A minibinder against a predicted kinase from Eubacteriales: substitutions, contacts and predicted outcomes

The target is a predicted kinase from Eubacteriales, and the sequence shown may be only one domain of it. Kinases transfer phosphate groups, typically from ATP.

Target sequence: MAKVIMTCGRICCGKSTYARKLQENRNAVVLSIDDITLTLFPEGAGEMHDTYVLRAEQYLLSLSLQILESGVDVILDWGLWTRAQRDRLRAFYTGHGVENEIHYLRLSPEEWERRIRKRNAEQNKEEPQSYYVDEGLLRKVDSLFEEPSDTETDLLIEA

The binder is a minibinder of 94 residues, and its first version serves as the first baseline.

Starting binder sequence: GDSEEEREERRRRLAKLFNAVMEAFKQIGSLALASQARRRRGRGGSEEDRERERRVRRRLISIRLQLLEAALAADFEAAERYKREFDELYRAAR

Predicted complex (target, then binder):
């Protein structure tokens, strides 16, 4: 029976790299909301951003069911930041009789800090005048993340 | 019936096709972005050149949909044909 793997983690935790690794090791397809939104709205969606993310999610949910019916596993490379979002997706797939798992990529605080500083250093080299997203802004974005509990997590990946 | 090995290989082929469908979406988007960037810099060419680019992108979209439909139907022969057609046209267009 095909299953859904939902990837979850803080900003910079490596969700996309992990999803690609899973894809290579199993008969799975990666569905990414960011791939859709960045392709359609490379300069951003402005006030419509949340609406377009929701629409992309709805499309990918429908497509995922068709792919799963063919026997192929689905990996969701989505921004599953809140428990409410994860609960809704779990209910959706469970309601369709689809086995589903949450894989949580956890970073130690030290590793997370190192990745943030590396990202800032790389951004400075590439765009010395425009601006790097400073550590404070990244911490603010990270504060939107609700860490999954041990009971919510089907597989914990320590980075 | 099919052996477990045959079923696993079929799933592997399907997974590759579905991933190709998703990658094709990004590839089409990259052509649109490149065209938009050229227009912003004043390098977009004639209106006839721009219309040709749009026709190519529309053709790629059509092929991608045919590839998806073939993959969902597990019609591997058609899917492989559409994938080759997509790759050839994309390569010529980028």

The site on the target combines several surfaces. A strand runs through A28, V29, V30 and L31, with N27 in the loop just before it. One helix supplies D34, D35, I36, L38 and T39, followed by a loop with P42 and E43. Another helix contributes Y59, L63, Q66, I67 and S70, and leads into G71 and V72. Q23 and Q129 complete the site. It is therefore largely greasy, with polar and acidic groups around it. The starting binder covers it mainly with helix 1, while L68 and L72 on helix 2 reach the target helix that carries L63 and Q66.

Nobody has measured binding here: the structures and the outcomes alike are computed by a prediction model. Each variant below is compared with the baseline, meaning the best design so far by prediction.

1. Problem: K26 lies in the second half of the binder's helix 1. What does the substitution K26N do, replacing a positive charge with a shorter, neutral, polar side chain?
Solution: Predicted binding is essentially unchanged, and the baseline stays as it is. K26 rests against the target's D35, whereas N26 only just reaches it. Elsewhere, the binder's A15 gains contact with V72, I28 with T39 and A32 with P42, while R11 loses N27 and F25 loses L40. These small gains and losses may roughly cancel.

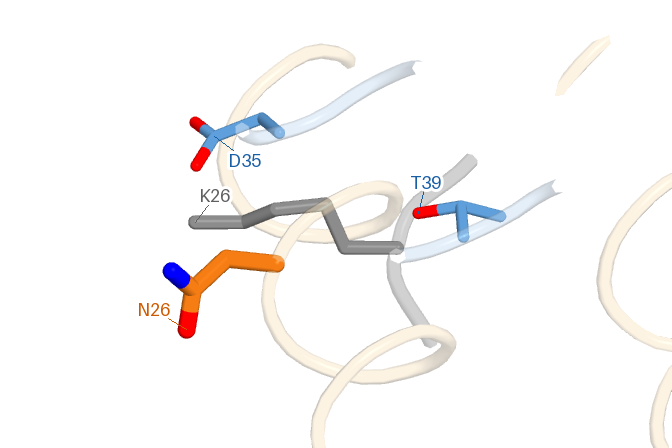
Close-up of K26N, with the old side chain in gray, the new one in orange and the target's D35 and T39 in blue. Throughout, dashed lines are the polar contacts of just the one model drawn; the text goes by what most predictions agree on, which may be fewer bonds.

2. Problem: L14 sits in the first half of helix 1. What follows from L14N, which puts a polar amide where a greasy side chain was?
Solution: The variant is a poorer predicted binder, so the baseline is kept. L14 lies against the target's V72; N14 makes only marginal contact with V72 and S70. Some contacts appear elsewhere, including A15 on V72 and M22 on V29, but the binder's N19 loses its H-bond to the backbone of V30. A likely reason for the loss is that asparagine is a poor match for the greasy valine.

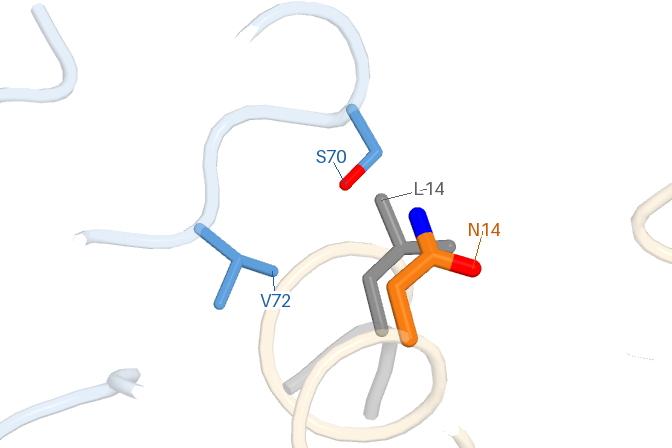
Close-up of L14N, with the target's S70 and V72 drawn.

3. Problem: A15 is the next residue along helix 1. Can this position take A15Y, a change from a very small side chain to a large aromatic one?
Solution: The modelled interface deteriorates badly, and the baseline does not change. In the baseline, A15 nestles against the target's N27 and A28. With Y15 the model offers no placement it trusts, so new contacts cannot be read. Size is the probable obstacle, since alanine already lies close to the target here.

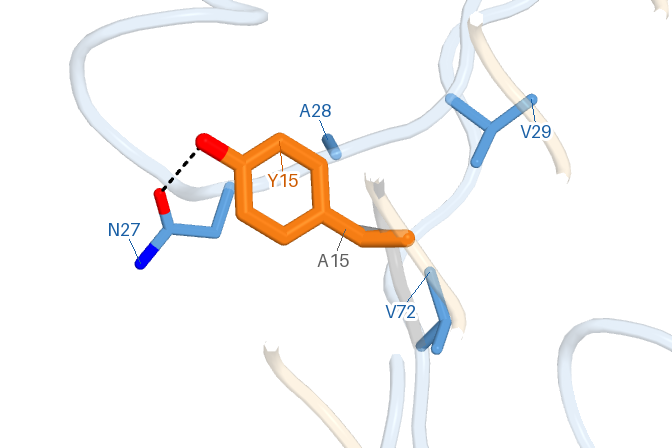
Close-up of A15Y, with the target's N27, A28, V29 and V72 drawn.

4. Problem: The same position can be tested with a smaller side chain than tyrosine. How does A15N, which is polar and moderately larger than alanine, fare?
Solution: Predicted binding is weaker, though the drop is less severe than with tyrosine, and the baseline stands. A15 touches N27 and A28 of the target, but the model again gives no dependable placement for the new residue. Asparagine brings both extra bulk and polarity to a spot filled by a small nonpolar group, and either could plausibly hurt.

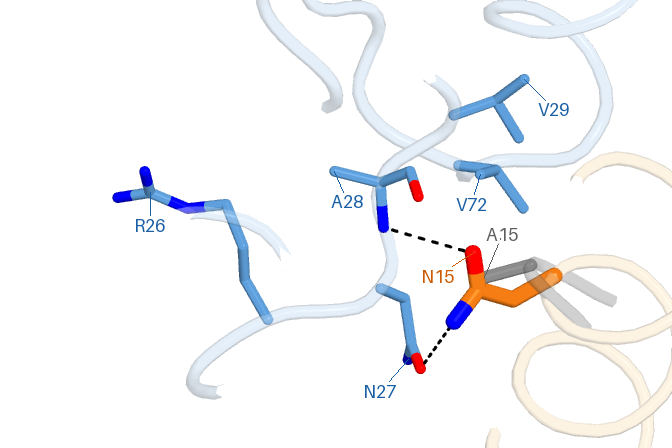
Close-up of A15N, with the target's R26, N27, A28, V29 and V72 drawn.

5. Problem: Back at L14, what does L14K do, with a long side chain that ends in a positive charge?
Solution: This is a predicted loss, and the baseline is retained. L14's contact with the target's V72 shrinks to a marginal one, shared with S70, when lysine takes its place. The binder's K26 also ends up near the target's R20, which has the same charge. New contacts from I28 to T39 and from A32 to P42 do not make up for this. As with L14N, the inference is that V72 prefers a greasy partner to a polar or charged one.

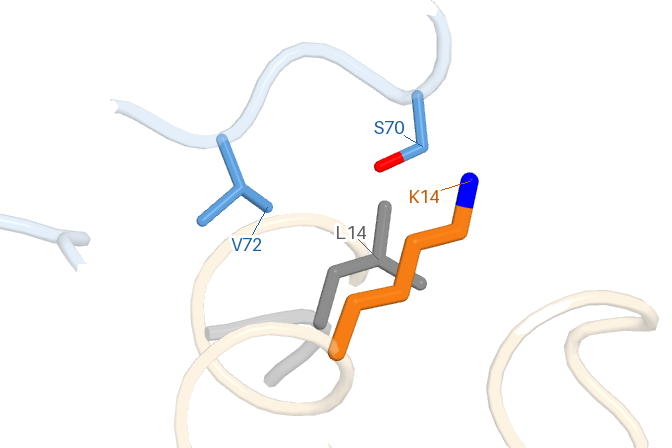
Close-up of L14K, with the target's S70 and V72 drawn.

6. Problem: R12 is also in the first half of helix 1. What changes with R12L, a charged side chain traded for a greasy one?
Solution: No real change in predicted binding results, and the baseline remains in place. R12 has little contact with the target's N27, and L12 rests against it more fully. Yet the binder's E8 loses its H-bond to that same N27, and R11 loses its contact there too. One partner seems to be exchanged for others, which would fit a neutral result.

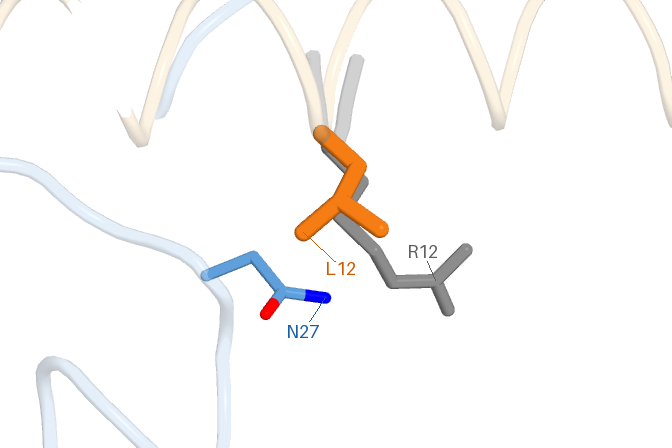
Close-up of R12L, with the target's N27 drawn.

7. Problem: N19 and F25 both lie on helix 1, near its middle. What does the pair N19D/F25L do, adding a negative charge at one position and swapping an aromatic ring for a smaller greasy side chain at the other?
Solution: Predicted binding is improved, and this variant becomes the baseline. N19 has H-bonds to the target's Q23 and to the backbone of A28 and V30, plus contact with V29; D19 keeps only the H-bond to Q23. F25 touches I36, T39 and L40, and L25 holds on to I36 and T39. A15 also gains V72. Contacts are mostly lost at the two changed positions, so they do not explain the gain, and the pair cannot show which substitution matters.

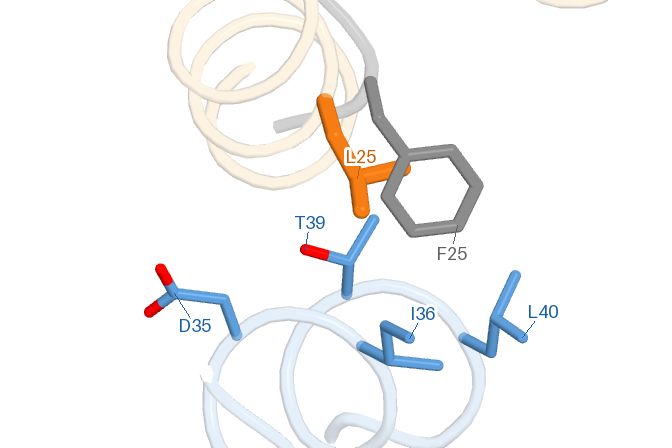
Close-up of F25L, with the target's D35, I36, T39 and L40 drawn.

8. Problem: Q36 sits near the end of helix 1. On the baseline with D19 and L25, what is the effect of Q36V, a polar side chain replaced by a compact greasy one?
Solution: The modelled interface improves, and V36 is carried forward. Q36 only skims the target's P42 and E43, while V36 settles against both. The binder's D19 and E23 now form salt bridges with the target's R20, and M22 reaches V29. On the debit side, R40 loses its salt bridge with E43 and R11 its contact with N27. Valine's greasy surface probably suits P42 better than glutamine's amide does.

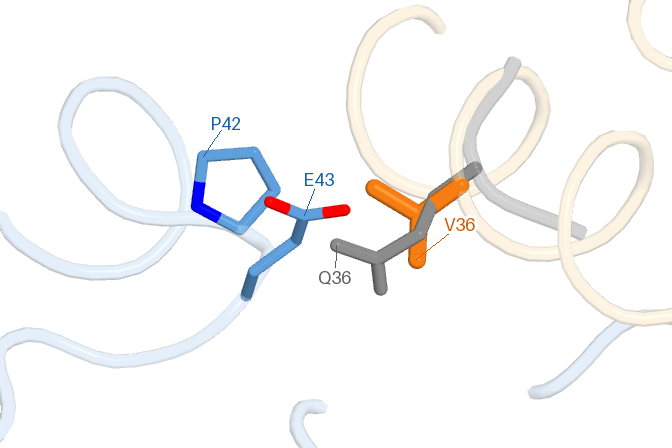
Close-up of Q36V, with the old binder laid onto the new pose and the target's P42 and E43 drawn.

9. Problem: A15 comes up again, this time with the smallest change in size. Does A15S, which adds little more than a hydroxyl group, suit the position?
Solution: It is a poorer predicted binder, and the baseline holds. Both A15 and S15 lie against the target's N27 and V72, so the local contacts look alike. The one listed difference is that the binder's M22 no longer reaches V29. The contacts do not fully account for the drop; the added polarity beside V72 may contribute.

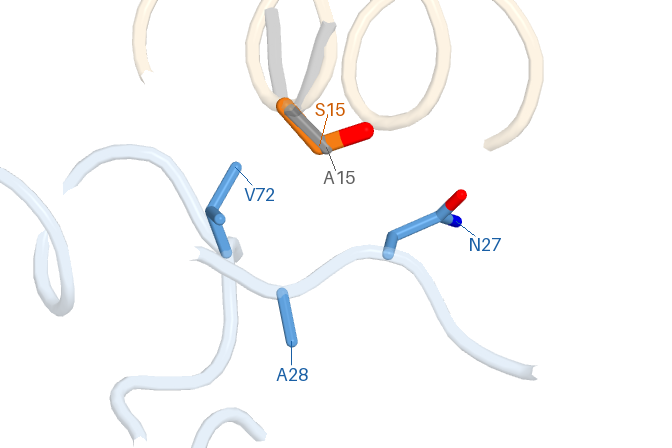
Close-up of A15S, with the target's N27, A28 and V72 drawn.

10. Problem: Position 19 now holds aspartate, and K26 lies further along the same helix. What does D19N/K26R do, restoring asparagine at one position and exchanging one positive side chain for another at the second?
Solution: The pair brings a predicted gain and becomes the new baseline. D19 has a salt bridge with the target's R20 and an H-bond to Q23. N19 gives up the salt bridge but keeps the H-bond, touches Q23 and V29, and adds an H-bond to the backbone of A28. K26 rests against D35 with the like-charged R20 nearby; R26 keeps D35 and forms a salt bridge with it. The binder's E23 loses its own salt bridge with R20. The new polar contacts may help, but the two substitutions are not separated.

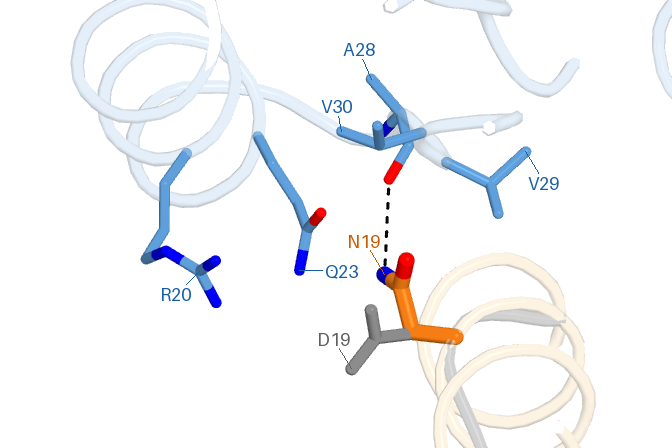
Close-up of D19N, with the target's R20, Q23, A28, V29 and V30 drawn.

11. Problem: A32 is in the second half of helix 1. What does A32G do, removing the side chain's only carbon?
Solution: Predicted binding stays about level, and the baseline is not replaced. A32 sits against the target's P42, and G32 hardly meets it. The binder's N19 also loses its H-bond to Q23. That these losses cost so little suggests that the small contact with P42 carries little weight.

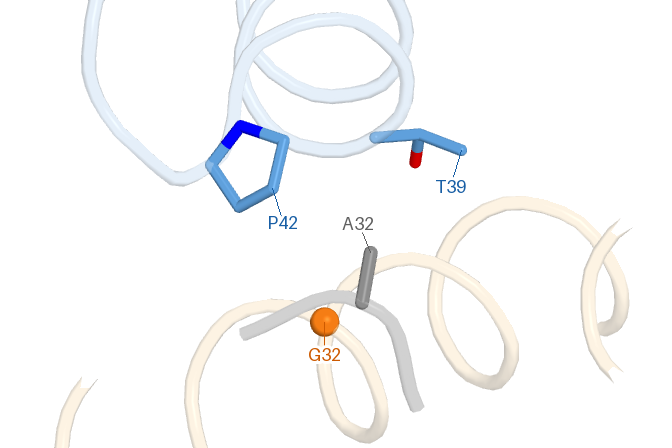
Close-up of A32G, with the target's T39 and P42 drawn.

12. Problem: A15 and G29 are both small residues on helix 1. How does the double variant A15I/G29F behave, with a branched greasy side chain at one and a large aromatic one at the other?
Solution: Predicted binding is sharply reduced, and the baseline stays. A15 touches the target's N27 and V72, and G29 comes only slightly into contact with T39. Neither new residue gets a trustworthy placement, so their contacts cannot be described. Added bulk is a reasonable suspect, but the pair does not reveal which position is to blame.

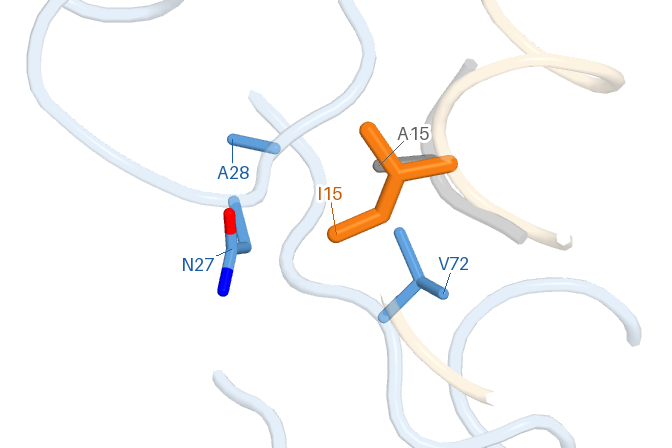
Close-up of A15I, with the target's N27, A28 and V72 drawn.

13. Problem: L68 lies in the later part of helix 2. What happens with L68K, when a greasy side chain gives way to a charged one?
Solution: The variant is a much poorer predicted binder, and the baseline is unchanged. L68 rests on the target's L63. K68 gives up that contact and forms an H-bond to Y59 instead. The likely reading is that one H-bond does not repay the loss of a greasy contact between two leucines.

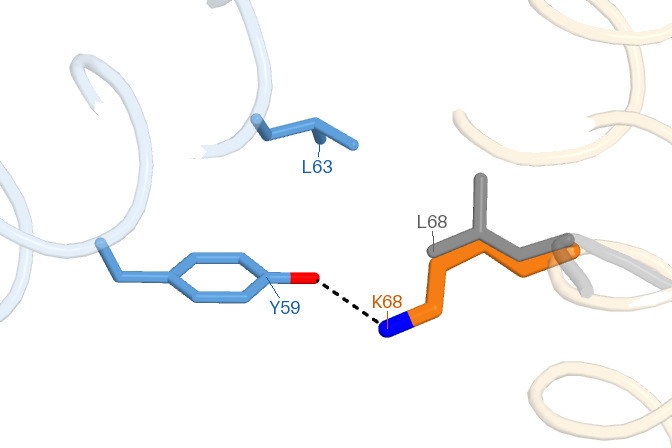
Close-up of L68K, with the target's Y59 and L63 drawn.

14. Problem: A32 and R39 both belong to the second half of helix 1. What does A32W/R39N do, combining a large aromatic side chain with the removal of a positive charge?
Solution: A large predicted loss follows, and the baseline is kept. A32's contact with the target's P42 disappears, and W32 only brushes T39 and L40. R39 has a salt bridge with E43, while N39 keeps no lasting contact with the target. The binder's I28 loses T39 as well. The lost charge pairing and the poorly placed tryptophan could both matter, and this variant cannot divide the blame.

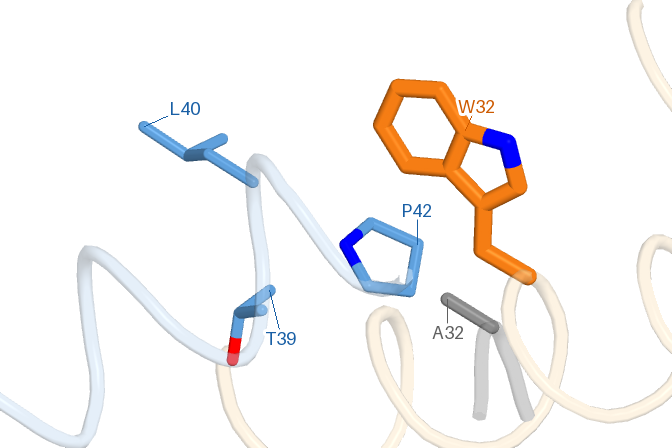
Close-up of A32W, with the target's T39, L40 and P42 drawn.

15. Problem: R12 and L68 sit on different helices. What comes of R12L/L68Y, with a greasy side chain at the first and an aromatic one bearing a hydroxyl at the second?
Solution: Predicted binding is weaker, and the baseline stands. R12 has only slight contact with the target's N27, and L12 lies more firmly against it, but the binder's E8 loses its H-bond to N27. L68 touches L63; Y68 does too, and adds an H-bond to Q66. The contacts at position 68 look no poorer, so they do not explain the result. R12L alone was neutral on an earlier baseline, which hints at L68Y without proving it.

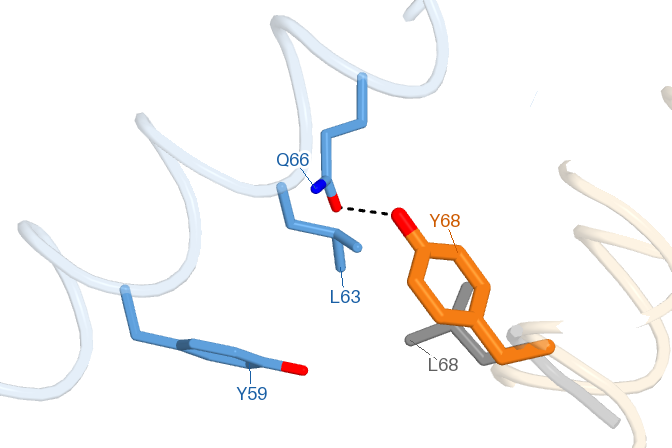
Close-up of L68Y, with the target's Y59, L63 and Q66 drawn.

16. Problem: L25, on helix 1, came in together with a change at position 19. What does L25N do, placing a polar side chain of similar size there?
Solution: The modelled interface suffers heavily, and the baseline keeps L25. L25 spreads over the target's D35, I36 and T39, and its backbone has an H-bond to T39. N25 retains the backbone H-bond but loses the side-chain contacts. It seems that this spot depends on a greasy side chain, particularly beside I36.

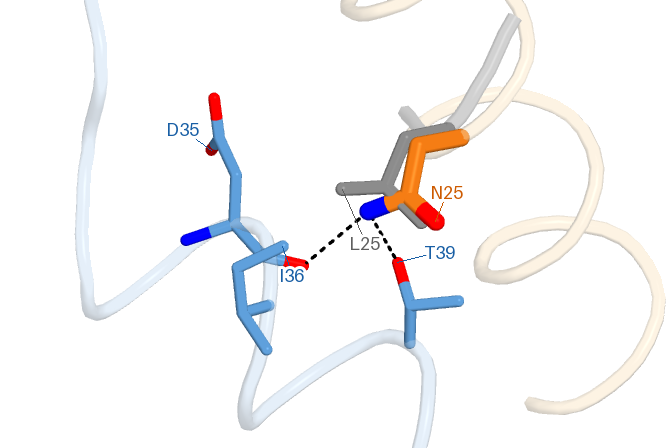
Close-up of L25N, with the target's D35, I36 and T39 drawn.

17. Problem: G29 has no side chain to offer the target. What does G29M bring, with a long, flexible, greasy one?
Solution: The variant is a better predicted binder and becomes the baseline. G29 makes only slight contact with the target's T39, whereas M29 lies against D35, L38 and T39. The backbone H-bond from the binder's L25 to T39 is lost. The added greasy contact, notably with L38, probably outweighs that loss.

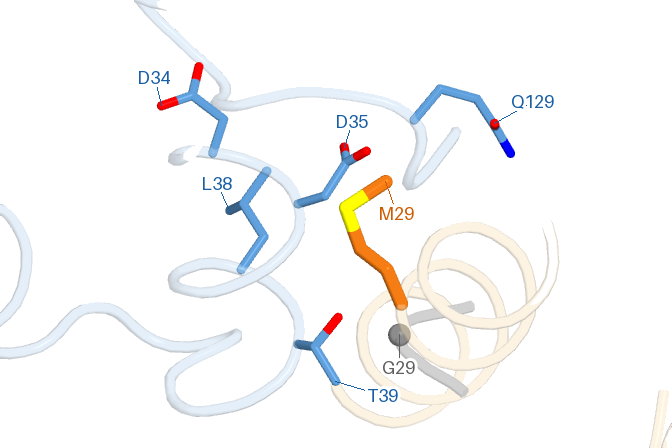
Close-up of G29M, with the target's D34, D35, L38, T39 and Q129 drawn.

18. Problem: L72 lies one helical turn beyond L68 on helix 2. Is L72M, an exchange of one greasy side chain for a more flexible one, tolerated?
Solution: Predicted binding falls steeply, and the baseline is retained. L72 and M72 both rest against the target's L63 and Q66, and no other contact is listed as changed. The contacts therefore leave this large loss unexplained.

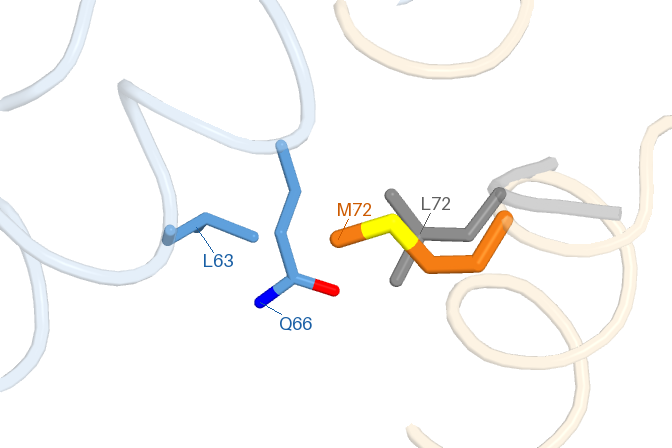
Close-up of L72M, with the target's L63 and Q66 drawn.

The overall best is thus the variant reached with G29M. It differs from the starting binder by F25L, K26R, G29M and Q36V, with position 19 back to asparagine, and it is a far better predicted binder than the start.

Final binder sequence: GDSEEEREERRRRLAKLFNAVMEALRQIMSLALASVARRRRGRGGSEEDRERERRVRRRLISIRLQLLEAALAADFEAAERYKREFDELYRAAR

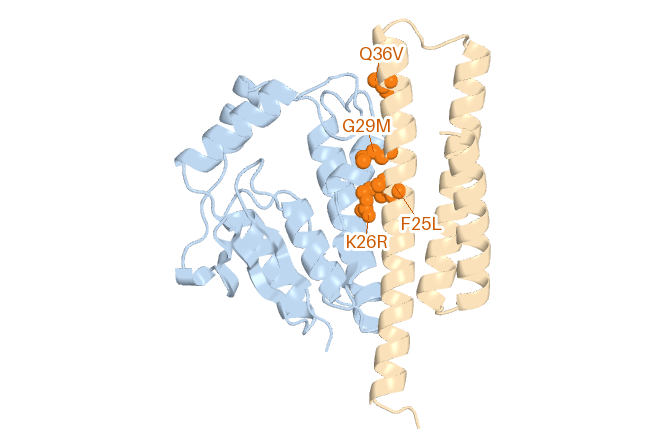
The whole final complex, with the target in pale blue, the binder in pale orange and the side chains that differ from the start as orange spheres.

What does this target want from a binder? The predictions favor a greasy helix 1 with well-placed polar contacts, supported by leucines on helix 2.

Near N27 and V72, they favor leucine at position 14 and alanine at 15. Asparagine and lysine both weaken position 14, and every replacement tried at 15 accompanies a loss, although isoleucine was tested only alongside G29F. Position 12 is more tolerant: arginine and leucine score alike when changed alone.

Along the helix with D35, I36, L38 and T39, position 25 needs a greasy side chain and position 29 gains from methionine. Whether leucine truly beats phenylalanine at 25 is open, because F25L came with N19D. Arginine at 26 can pair with D35, but its benefit is not separated from that of D19N, and K26N was neutral on the first baseline. Position 19 is likewise unresolved, as both of its changes came in pairs.

By P42 and E43, valine suits position 36, and a small residue suffices at 32. Arginine at 39 pairs with E43, though its loss was tested only together with A32W.

On helix 2, leucine is favored at 68 and 72, facing L63 and Q66. Lysine at 68 and even methionine at 72 bring large predicted losses.

What to avoid, then, is polar or charged side chains facing V72, I36 or L63, and bulk at position 15. A new H-bond is no assurance of a gain, and similar contacts do not guarantee a similar outcome.